The target was a DUF1232 domain-containing protein from Methanobacteriaceae. Its site centered on an acidic loop and the helix that follows it, beside a patch of aromatic and aliphatic side chains.

Target sequence: MEVDFKDYYDTLVNNLNCFEGEYDSFIDYGPSLYKLLCDCLNSKQLSSGLRLNISAAIAYYVVPMDIIPEQVFGPYGYIDDIYISVYVLRKVVNQYGYDFLQDLWTDDESIEDVLNTCFEESVKILQDQVDDILSYVGLID

Starting antibody Fv: VH: QVQLVQSGAEVKKPGSSVKVSCKASGGTFSKYDYHWVRQAPGQGLEWIGRIRLRRGKINYNQKFKGRATITADKSTSTAYMELSSLRSEDTAVYYCARTGTWASLLLGYWGQGTLVTVSS VL: QIQLTQSPSSLSASVGDRVTITCSASSSVFGLYWYQQKPGKAPKAWIYYTNYLASGVPSRFSGSGSGTDYTLTISSLQPEDFATYYCQQHGSYPLTFGGGTKVEIK

Backbone model:
């Protein structure tokens, strides 16, 4: 399947806008983190290992494991996507620093604050499922 | 220290309007969500609506859409809820509540409540 | 709209008793929040994301559940636990609260 990154970003945003309920504010960053992953992937600087990890995170947005069924919970289905994204983006930070991501990041908040908060909140919700998620997408082992 | 201070009790006639204020201190006003919840005497809690200041988004309980208006004044760090066409069943304590962090829905901080009495 | 049915509506128990309050949703919700309210006071955040205690909440409180069925448990009831407890859902507008469970100490 060929995916236009711009069209899928708009799909993710529209899903949040159409939801008829409240969701935790950090979930608003689901589409923005998807875009950041795509922008990282377009960078020529990244190592092949990180490019593979980023590709896995992007693919998970498109074909998720449905741990939190979107049909019932809507935007809460982004929580595992957000966790995977932050996991991978922290590896990018470990090799290239926050400034690399901050230069690509388009929202007003510092990317460090976004990554730390999204990690903390997603882990609180996912709890013991985090290793299952990472194993499913191939990010651990 | 986060504090939400609401305006004082009001007695209103049926058909009139009331506007309750909620002044926030001890944080950055514009980062948070502010909810309005009411409680009729001896009754449970009923959600009226919420303003998400960070995104400028307002959502109402459909029951109150058309009668409730939620606004905020960033220069005074004050949220407002106005309820029009008052009826006796609108007699309640009206609470404002703020989220604990910008990241969650937990209503961690509550105002003291404002009693609105609607009587002829 | 999603109705939350709390059971029981009131209960009376002795200090040291284990108390369980249930909250049933009319359709599946993603997690529940719980609030404690004492007479004449505003509600206080008590439990969030089903099983996390809000700041300052004693460890004798716990929450559990998934889908439509959720519980709040007090492992050893204390005199200061006299209050009304409300569950809340926020995954579907309008946000709704349960009808409350009043806990009285014998």

All structures and rankings here were predictions, with no affinity measurements behind them. Numbering runs sequentially along each chain, and antibody residues are marked heavy or light. Each candidate was made from, and compared with, the best design so far, called the template.

In the starting model, heavy CDR-H2 arginines paired with target Glu22, Asp28 and Glu109, CDR-H3 followed target Glu22 through Phe26, and light Phe30 covered the hydrophobic patch.

## Candidate 1: heavy 104 and 105

Heavy S104T/L105K ranked lower than the starting design. Heavy Ser104 had only grazed the target, whereas heavy Leu105 had rested against target Glu22, Tyr23 and Asp24. Lysine might seem suited to that acidic stretch, but losing leucine's packing may have outweighed any attraction. No reliable pose emerged to check this.

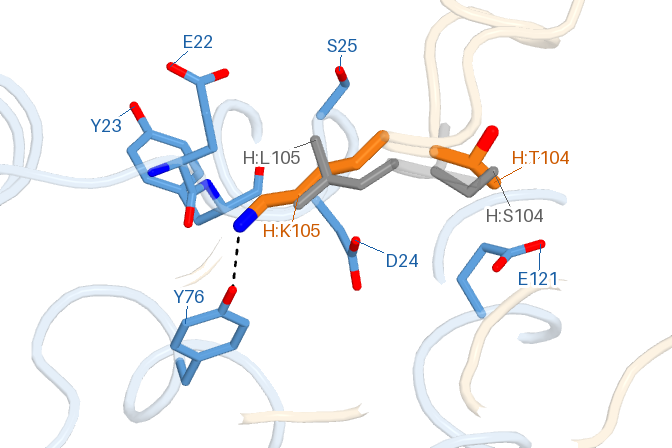
Heavy S104T/L105K near target Glu22 through Ser25, with old side chains gray, new ones orange and target residues blue. In every panel, a dashed line is a polar contact in that particular model; some don't hold up in repeat predictions, and the text doesn't count them.

## Candidate 2: heavy 52 and 104

With heavy R52K/S104K, the design ranked lower and could not be placed confidently. Heavy Arg52 had hydrogen-bonded to the target's Tyr23 backbone, lain against Ser25 and formed a salt bridge with Asp28. Lysine keeps the charge but lacks arginine's flat, branched tip, a possible cost, although either mutation could have been responsible.

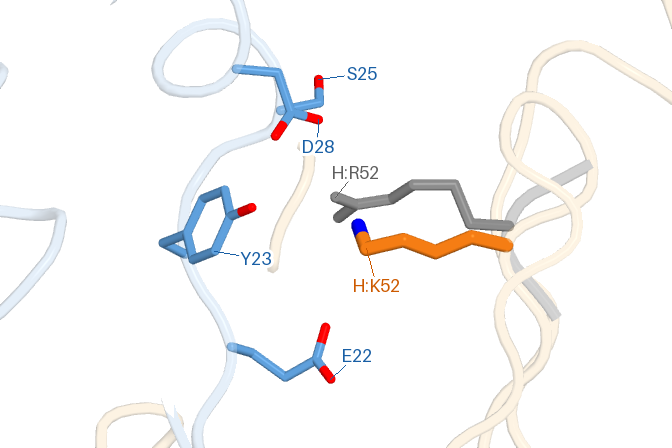
Heavy R52K beside target Tyr23, Ser25 and Asp28.

## Candidate 3: heavy 102

The single mutation heavy W102Y lowered the ranking. The tryptophan had leaned on target Tyr29 and Thr117 while its backbone bonded to target Ser25. The variant's pose was uncertain, but tyrosine's smaller, more polar ring probably covered this surface less well.

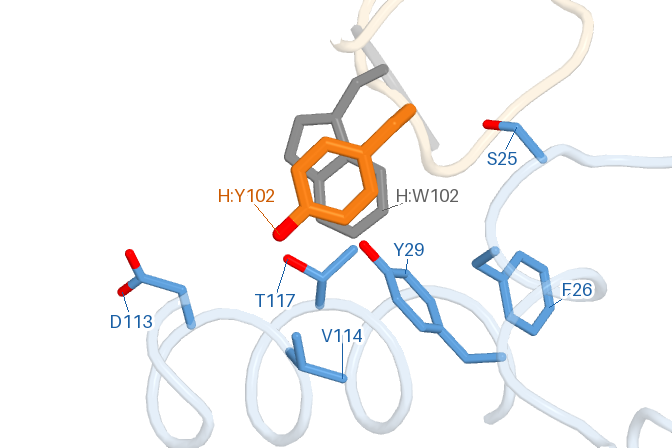
Heavy W102Y among target Ser25, Phe26, Tyr29 and Thr117.

## Candidate 4: light 51 and 90

Light N51S/H90P ranked below the template and gave no dependable complex. Light Asn51 had merely brushed target Gln127, but light His90 had hydrogen-bonded to target Tyr76 and, backbone to backbone, to target Glu22. Proline restricts backbone geometry and may have distorted CDR-L3, though it was not tested alone.

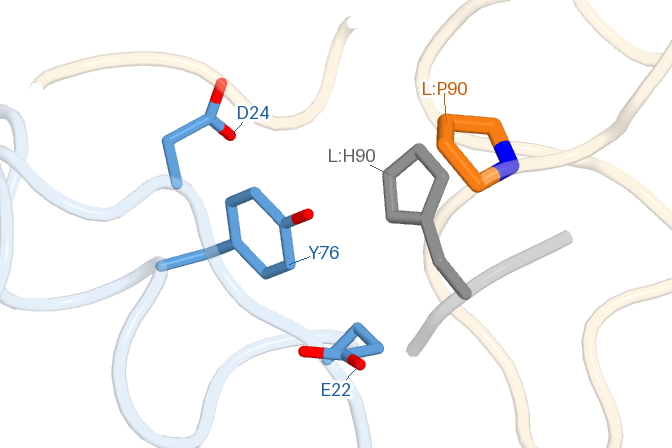
Light H90P near target Glu22, Asp24 and Tyr76.

## Candidate 5: heavy 103 and light 30

Combining heavy A103H with light F30I gave a lower rank. The backbone of heavy Ala103 had bonded to those of target Ser25 and Phe26, a close approach that histidine might crowd. Light Phe30 had spanned target Ile68, Phe73, Tyr76, Ile79 and Ile125, a wide area for isoleucine. Without a trustworthy pose, both explanations remained open.

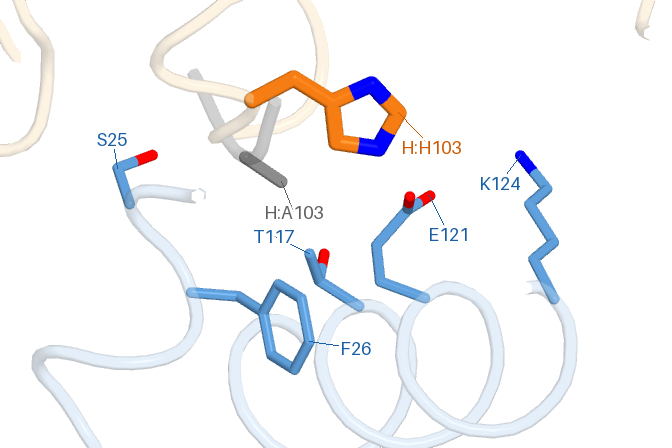
Heavy A103H beside target Ser25, Phe26 and Glu121.

## Candidate 6: heavy 52

Heavy R52Y ranked lower, with no convincing placement on the target. A neutral tyrosine cannot reproduce arginine's salt bridge to target Asp28, and its rigid ring might miss the target's Tyr23 backbone. Here the loss could be assigned to heavy position 52 alone.

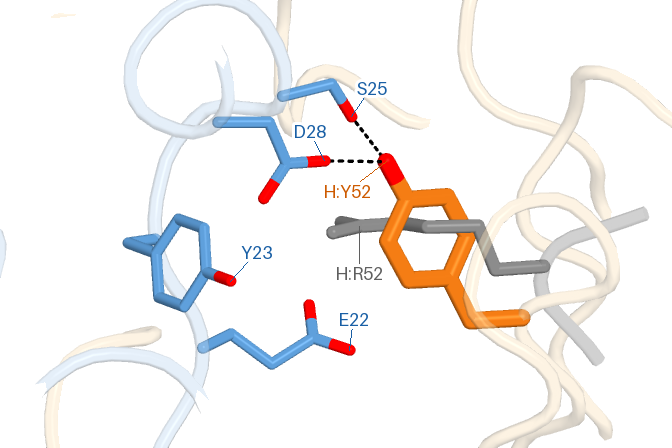
Heavy R52Y near target Glu22, Tyr23, Ser25 and Asp28.

## Candidate 7: light 90 and 92

Light H90I/S92G ranked higher and became the template. Local contacts did not explain why: light Ile90 gave up histidine's bonds to target Glu22 and Tyr76, and light Gly92, like the serine, hardly met the target.

Elsewhere, heavy Asp33 escaped its like-charge encounter with target Glu22 and bonded to target Ser25. Heavy Trp47 and Arg50 settled against that glutamate, while light Tyr93 lost its bonds to target Glu20 and Glu22. Relief of repulsion may have driven the gain, but neither mutation could be credited separately.

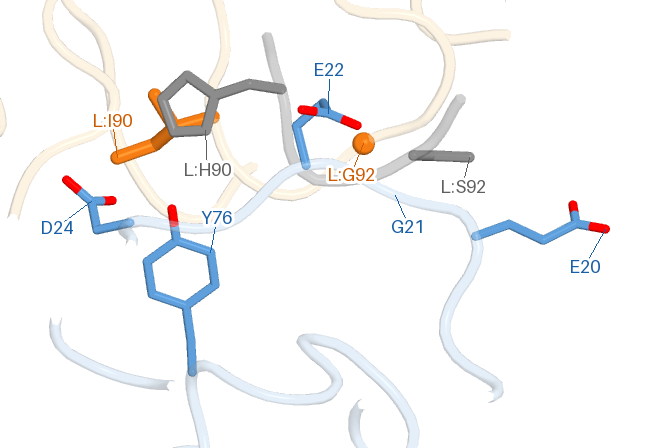
Light H90I/S92G near target Glu20, Gly21, Glu22 and Tyr76.

## Candidate 8: light 91

Light G91I ranked far lower than the new template. The glycine had made only glancing contact with target Phe19, Glu22 and Tyr76, yet its replacement left no reliable pose. Glycine can matter for the space it leaves or the turn it permits, and a branched isoleucine may have compromised either.

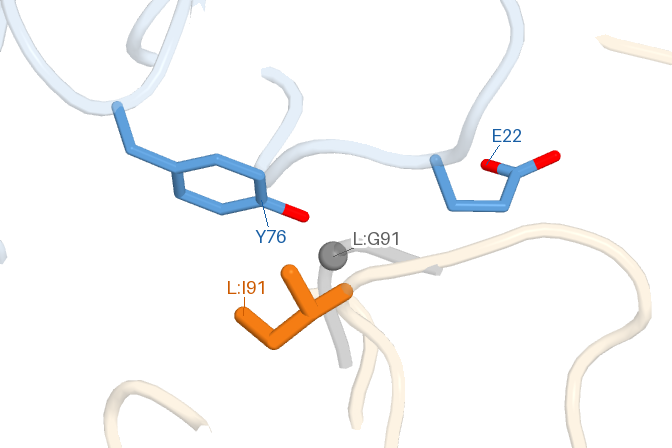
Light G91I beside target Glu22 and Tyr76.

## Candidate 9: heavy 104 and light 90

Heavy S104N with light I90H ranked higher, and both mutations were carried forward. Where serine had scarcely reached the target, heavy Asn104 lay against target Asp24 and hydrogen-bonded to target Glu121. The restored light His90 bonded to target Asp24 and packed against it and target Tyr76 and Ile125. Both side chains can donate hydrogen bonds to carboxylates, which plausibly suited this acidic surface, although their shares of the gain were unresolved.

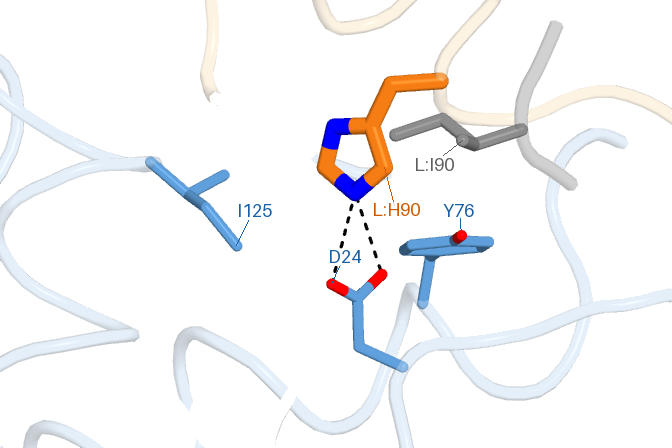
Light I90H among target Asp24, Tyr76 and Ile125.

## Candidate 10: heavy 33 and light 95

A lower rank followed from heavy D33N with light L95M. The mutated positions offered little explanation, since heavy Asn33 still bonded to target Ser25 and light Met95 still touched target Glu22. The cost may have been indirect: heavy Arg52 traded its hold on target Ser25 for packing against target Tyr23, and heavy Asn59 lost a bond to the target's Gly21 backbone.

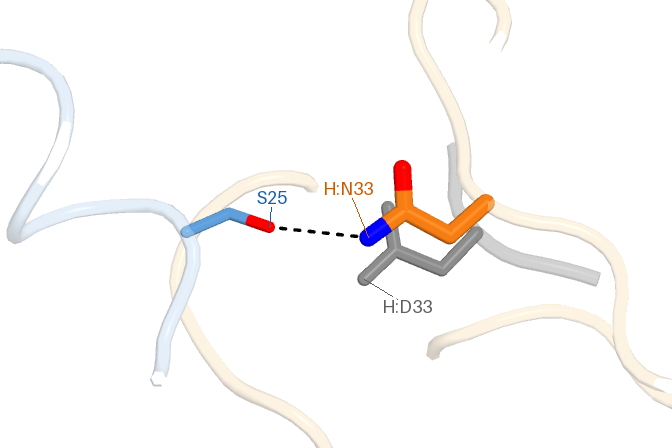
Heavy D33N next to target Ser25.

## Candidate 11: heavy 52

Heavy R52Y, applied to the current template, ranked far lower. Tyrosine lay against target Ser25 and Asp28 and hydrogen-bonded to the latter, but arginine's salt bridge and its bonds to target Tyr23 and Ser25 were gone. Heavy Lys31, Asp33 and Asn59 also lost their respective links to target Glu109, Ser25 and Gly21, suggesting that the arginine supported a wider polar network.

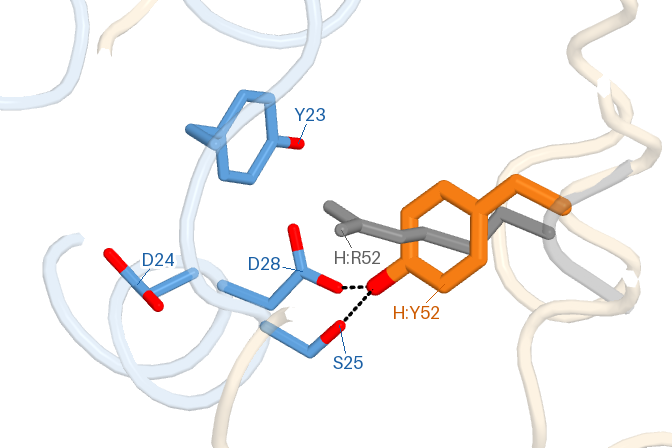
Heavy R52Y with target Tyr23, Asp24, Ser25 and Asp28.

## Candidate 12: heavy 103 and light 48

Pairing heavy A103S with light Y48W sent the ranking far lower and left the pose unresolved. Heavy Ala103 had packed against target Glu121 alongside its backbone bonds, and light Tyr48, a framework residue, had hydrogen-bonded to target Lys124. Serine adds a hydroxyl in a seemingly snug spot, while tryptophan removes one and adds bulk. Either could have done the damage.

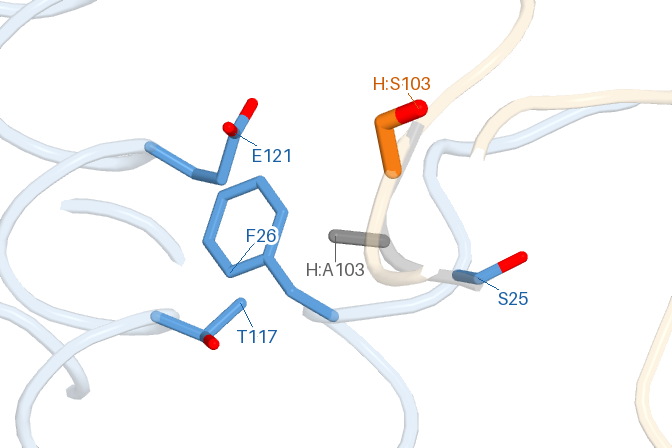
Heavy A103S near target Ser25, Phe26, Thr117 and Glu121.

## Candidate 13: heavy 52

The heavy R52L candidate ranked lower. Leucine only skimmed target Ser25 and Asp28, replacing none of arginine's polar bonds. Heavy Lys31 and Asp33 again lost their links, and heavy Arg54 came off target Tyr29. A new bond from light Asn51 to target Gln127 apparently could not make up for the missing reach and charge.

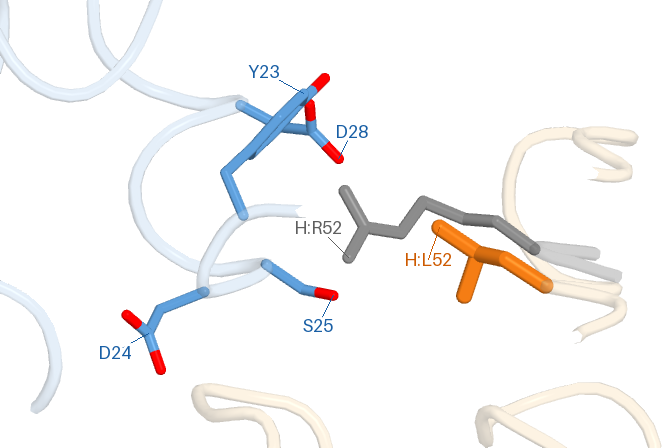
Heavy R52L beside target Tyr23, Ser25 and Asp28.

## Candidate 14: light 31

Light G31L ranked higher and joined the template. Glycine had made no lasting target contact, whereas leucine reached target Tyr76 and Ile125, on the patch already used by light Phe30. Burying more nonpolar surface was the likely benefit. Hydrogen bonds shifted too: heavy Lys57 replaced heavy Arg55 at target Asn17, light His90 regained its backbone bond to target Glu22, and light Tyr49 lost its bond to target Asp24.

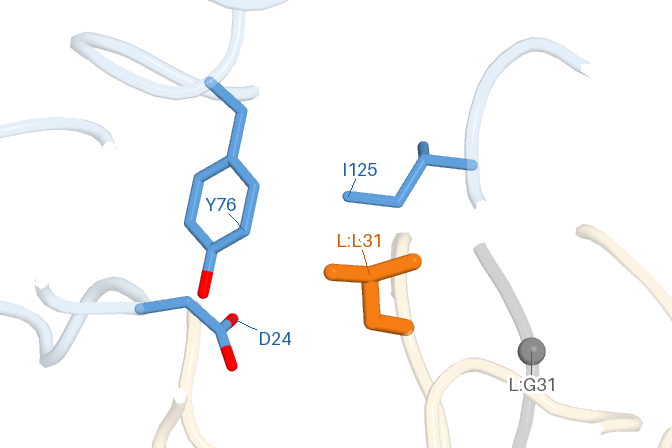
Light G31L near target Asp24, Tyr76 and Ile125.

## Candidate 15: light 30 and 52

Light F30L/Y52N ranked about level with the template and was not kept. Light Leu30 retained contact with target Ile68, Phe73 and Tyr76 but not Ile79 or Ile125. Light Asn52 rested on target Lys124 as tyrosine had, now joined by packing from light Tyr48. With light Leu31 next door, a smaller hydrophobe at light position 30 may have sufficed.

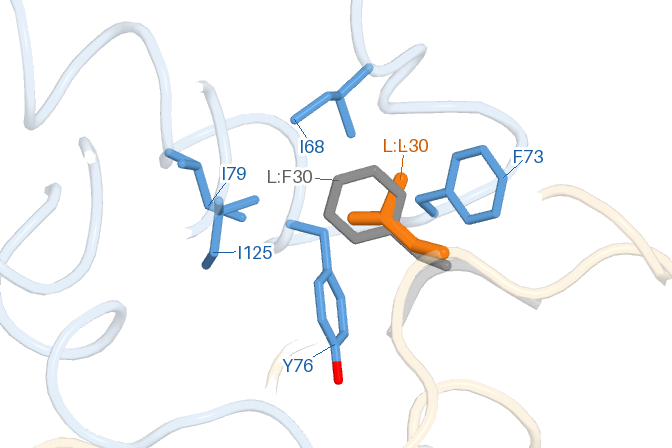
Light F30L among target Ile68, Phe73, Tyr76, Ile79 and Ile125.

## Candidate 16: heavy 33 and 105

Heavy D33N/L105G ranked far lower, yielding no credible complex. Heavy Leu105 had lain along target Glu22, Tyr23 and Asp24, with a backbone bond to the last. Glycine removes that packing surface and loosens the loop. Since heavy Asn33 had earlier preserved the bond to target Ser25, the glycine was the stronger suspect, though that earlier candidate had also ranked lower.

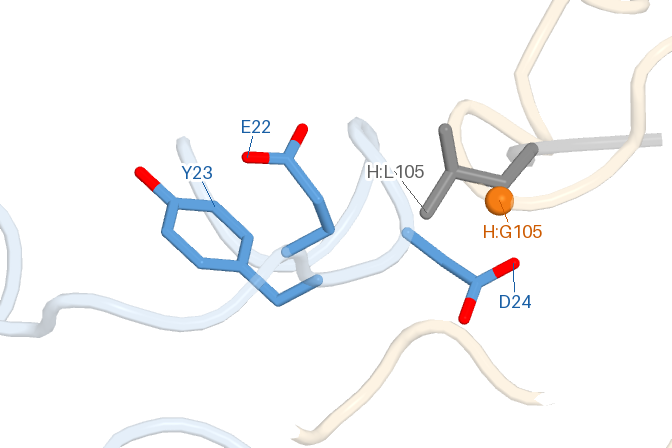
Heavy L105G, laid onto the template's pose, beside target Glu22, Tyr23 and Asp24.

## Candidate 17: light 90

Light H90G left the ranking essentially unchanged, so the template stood. Glycine lost histidine's bonds to target Glu22, Asp24 and Tyr76, but light Gly91 took over the backbone bond to the glutamate. Light Ser28 also met target Phe73, and heavy Arg54 met target Glu109. These adjustments may explain why a well-connected side chain proved dispensable.

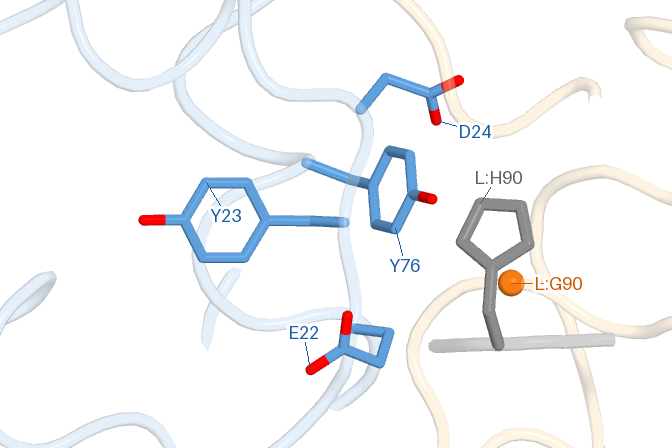
Light H90G near target Glu22, Asp24 and Tyr76.

## What the predictions favored

Candidate 14 was the best design, ranking far higher than the start. It carried heavy S104N and light G31L/S92G, with light position 90 back at histidine.

Final sequence: VH: QVQLVQSGAEVKKPGSSVKVSCKASGGTFSKYDYHWVRQAPGQGLEWIGRIRLRRGKINYNQKFKGRATITADKSTSTAYMELSSLRSEDTAVYYCARTGTWANLLLGYWGQGTLVTVSS VL: QIQLTQSPSSLSASVGDRVTITCSASSSVFLLYWYQQKPGKAPKAWIYYTNYLASGVPSRFSGSGSGTDYTLTISSLQPEDFATYYCQQHGGYPLTFGGGTKVEIK

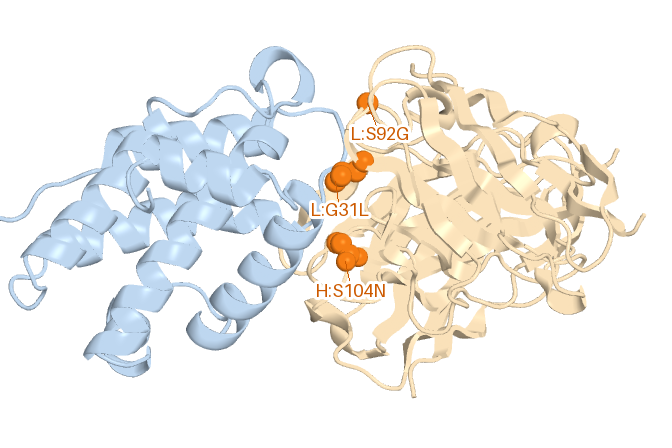
The final complex, with the target pale blue, the antibody pale orange and side chains that differ from the start as orange spheres.

Along the acidic stretch, the predictions favored arginines and hydrogen-bond donors: heavy Arg50 at target Glu22, heavy Arg52, Arg54 and Arg55 at target Asp28, and heavy Asn104 and light Tyr49 at target Glu121. In CDR-H3, they favored the broad ring of heavy Trp102, a small heavy Ala103 against the target backbone and a nonpolar heavy Leu105. The patch around target Tyr76 and Ile125 suited hydrophobic side chains at light positions 30 and 31, while light position 90 was comparatively tolerant.

The clearest changes to avoid were replacing heavy Arg52, shrinking heavy Trp102 and adding bulk at light Gly91. On weaker evidence from paired mutations, the predictions also disfavored heavy Asn33, larger residues at heavy 103, glycine at heavy 105, proline at light 90 and, despite the target's acidity, lysine at heavy 104 or 105.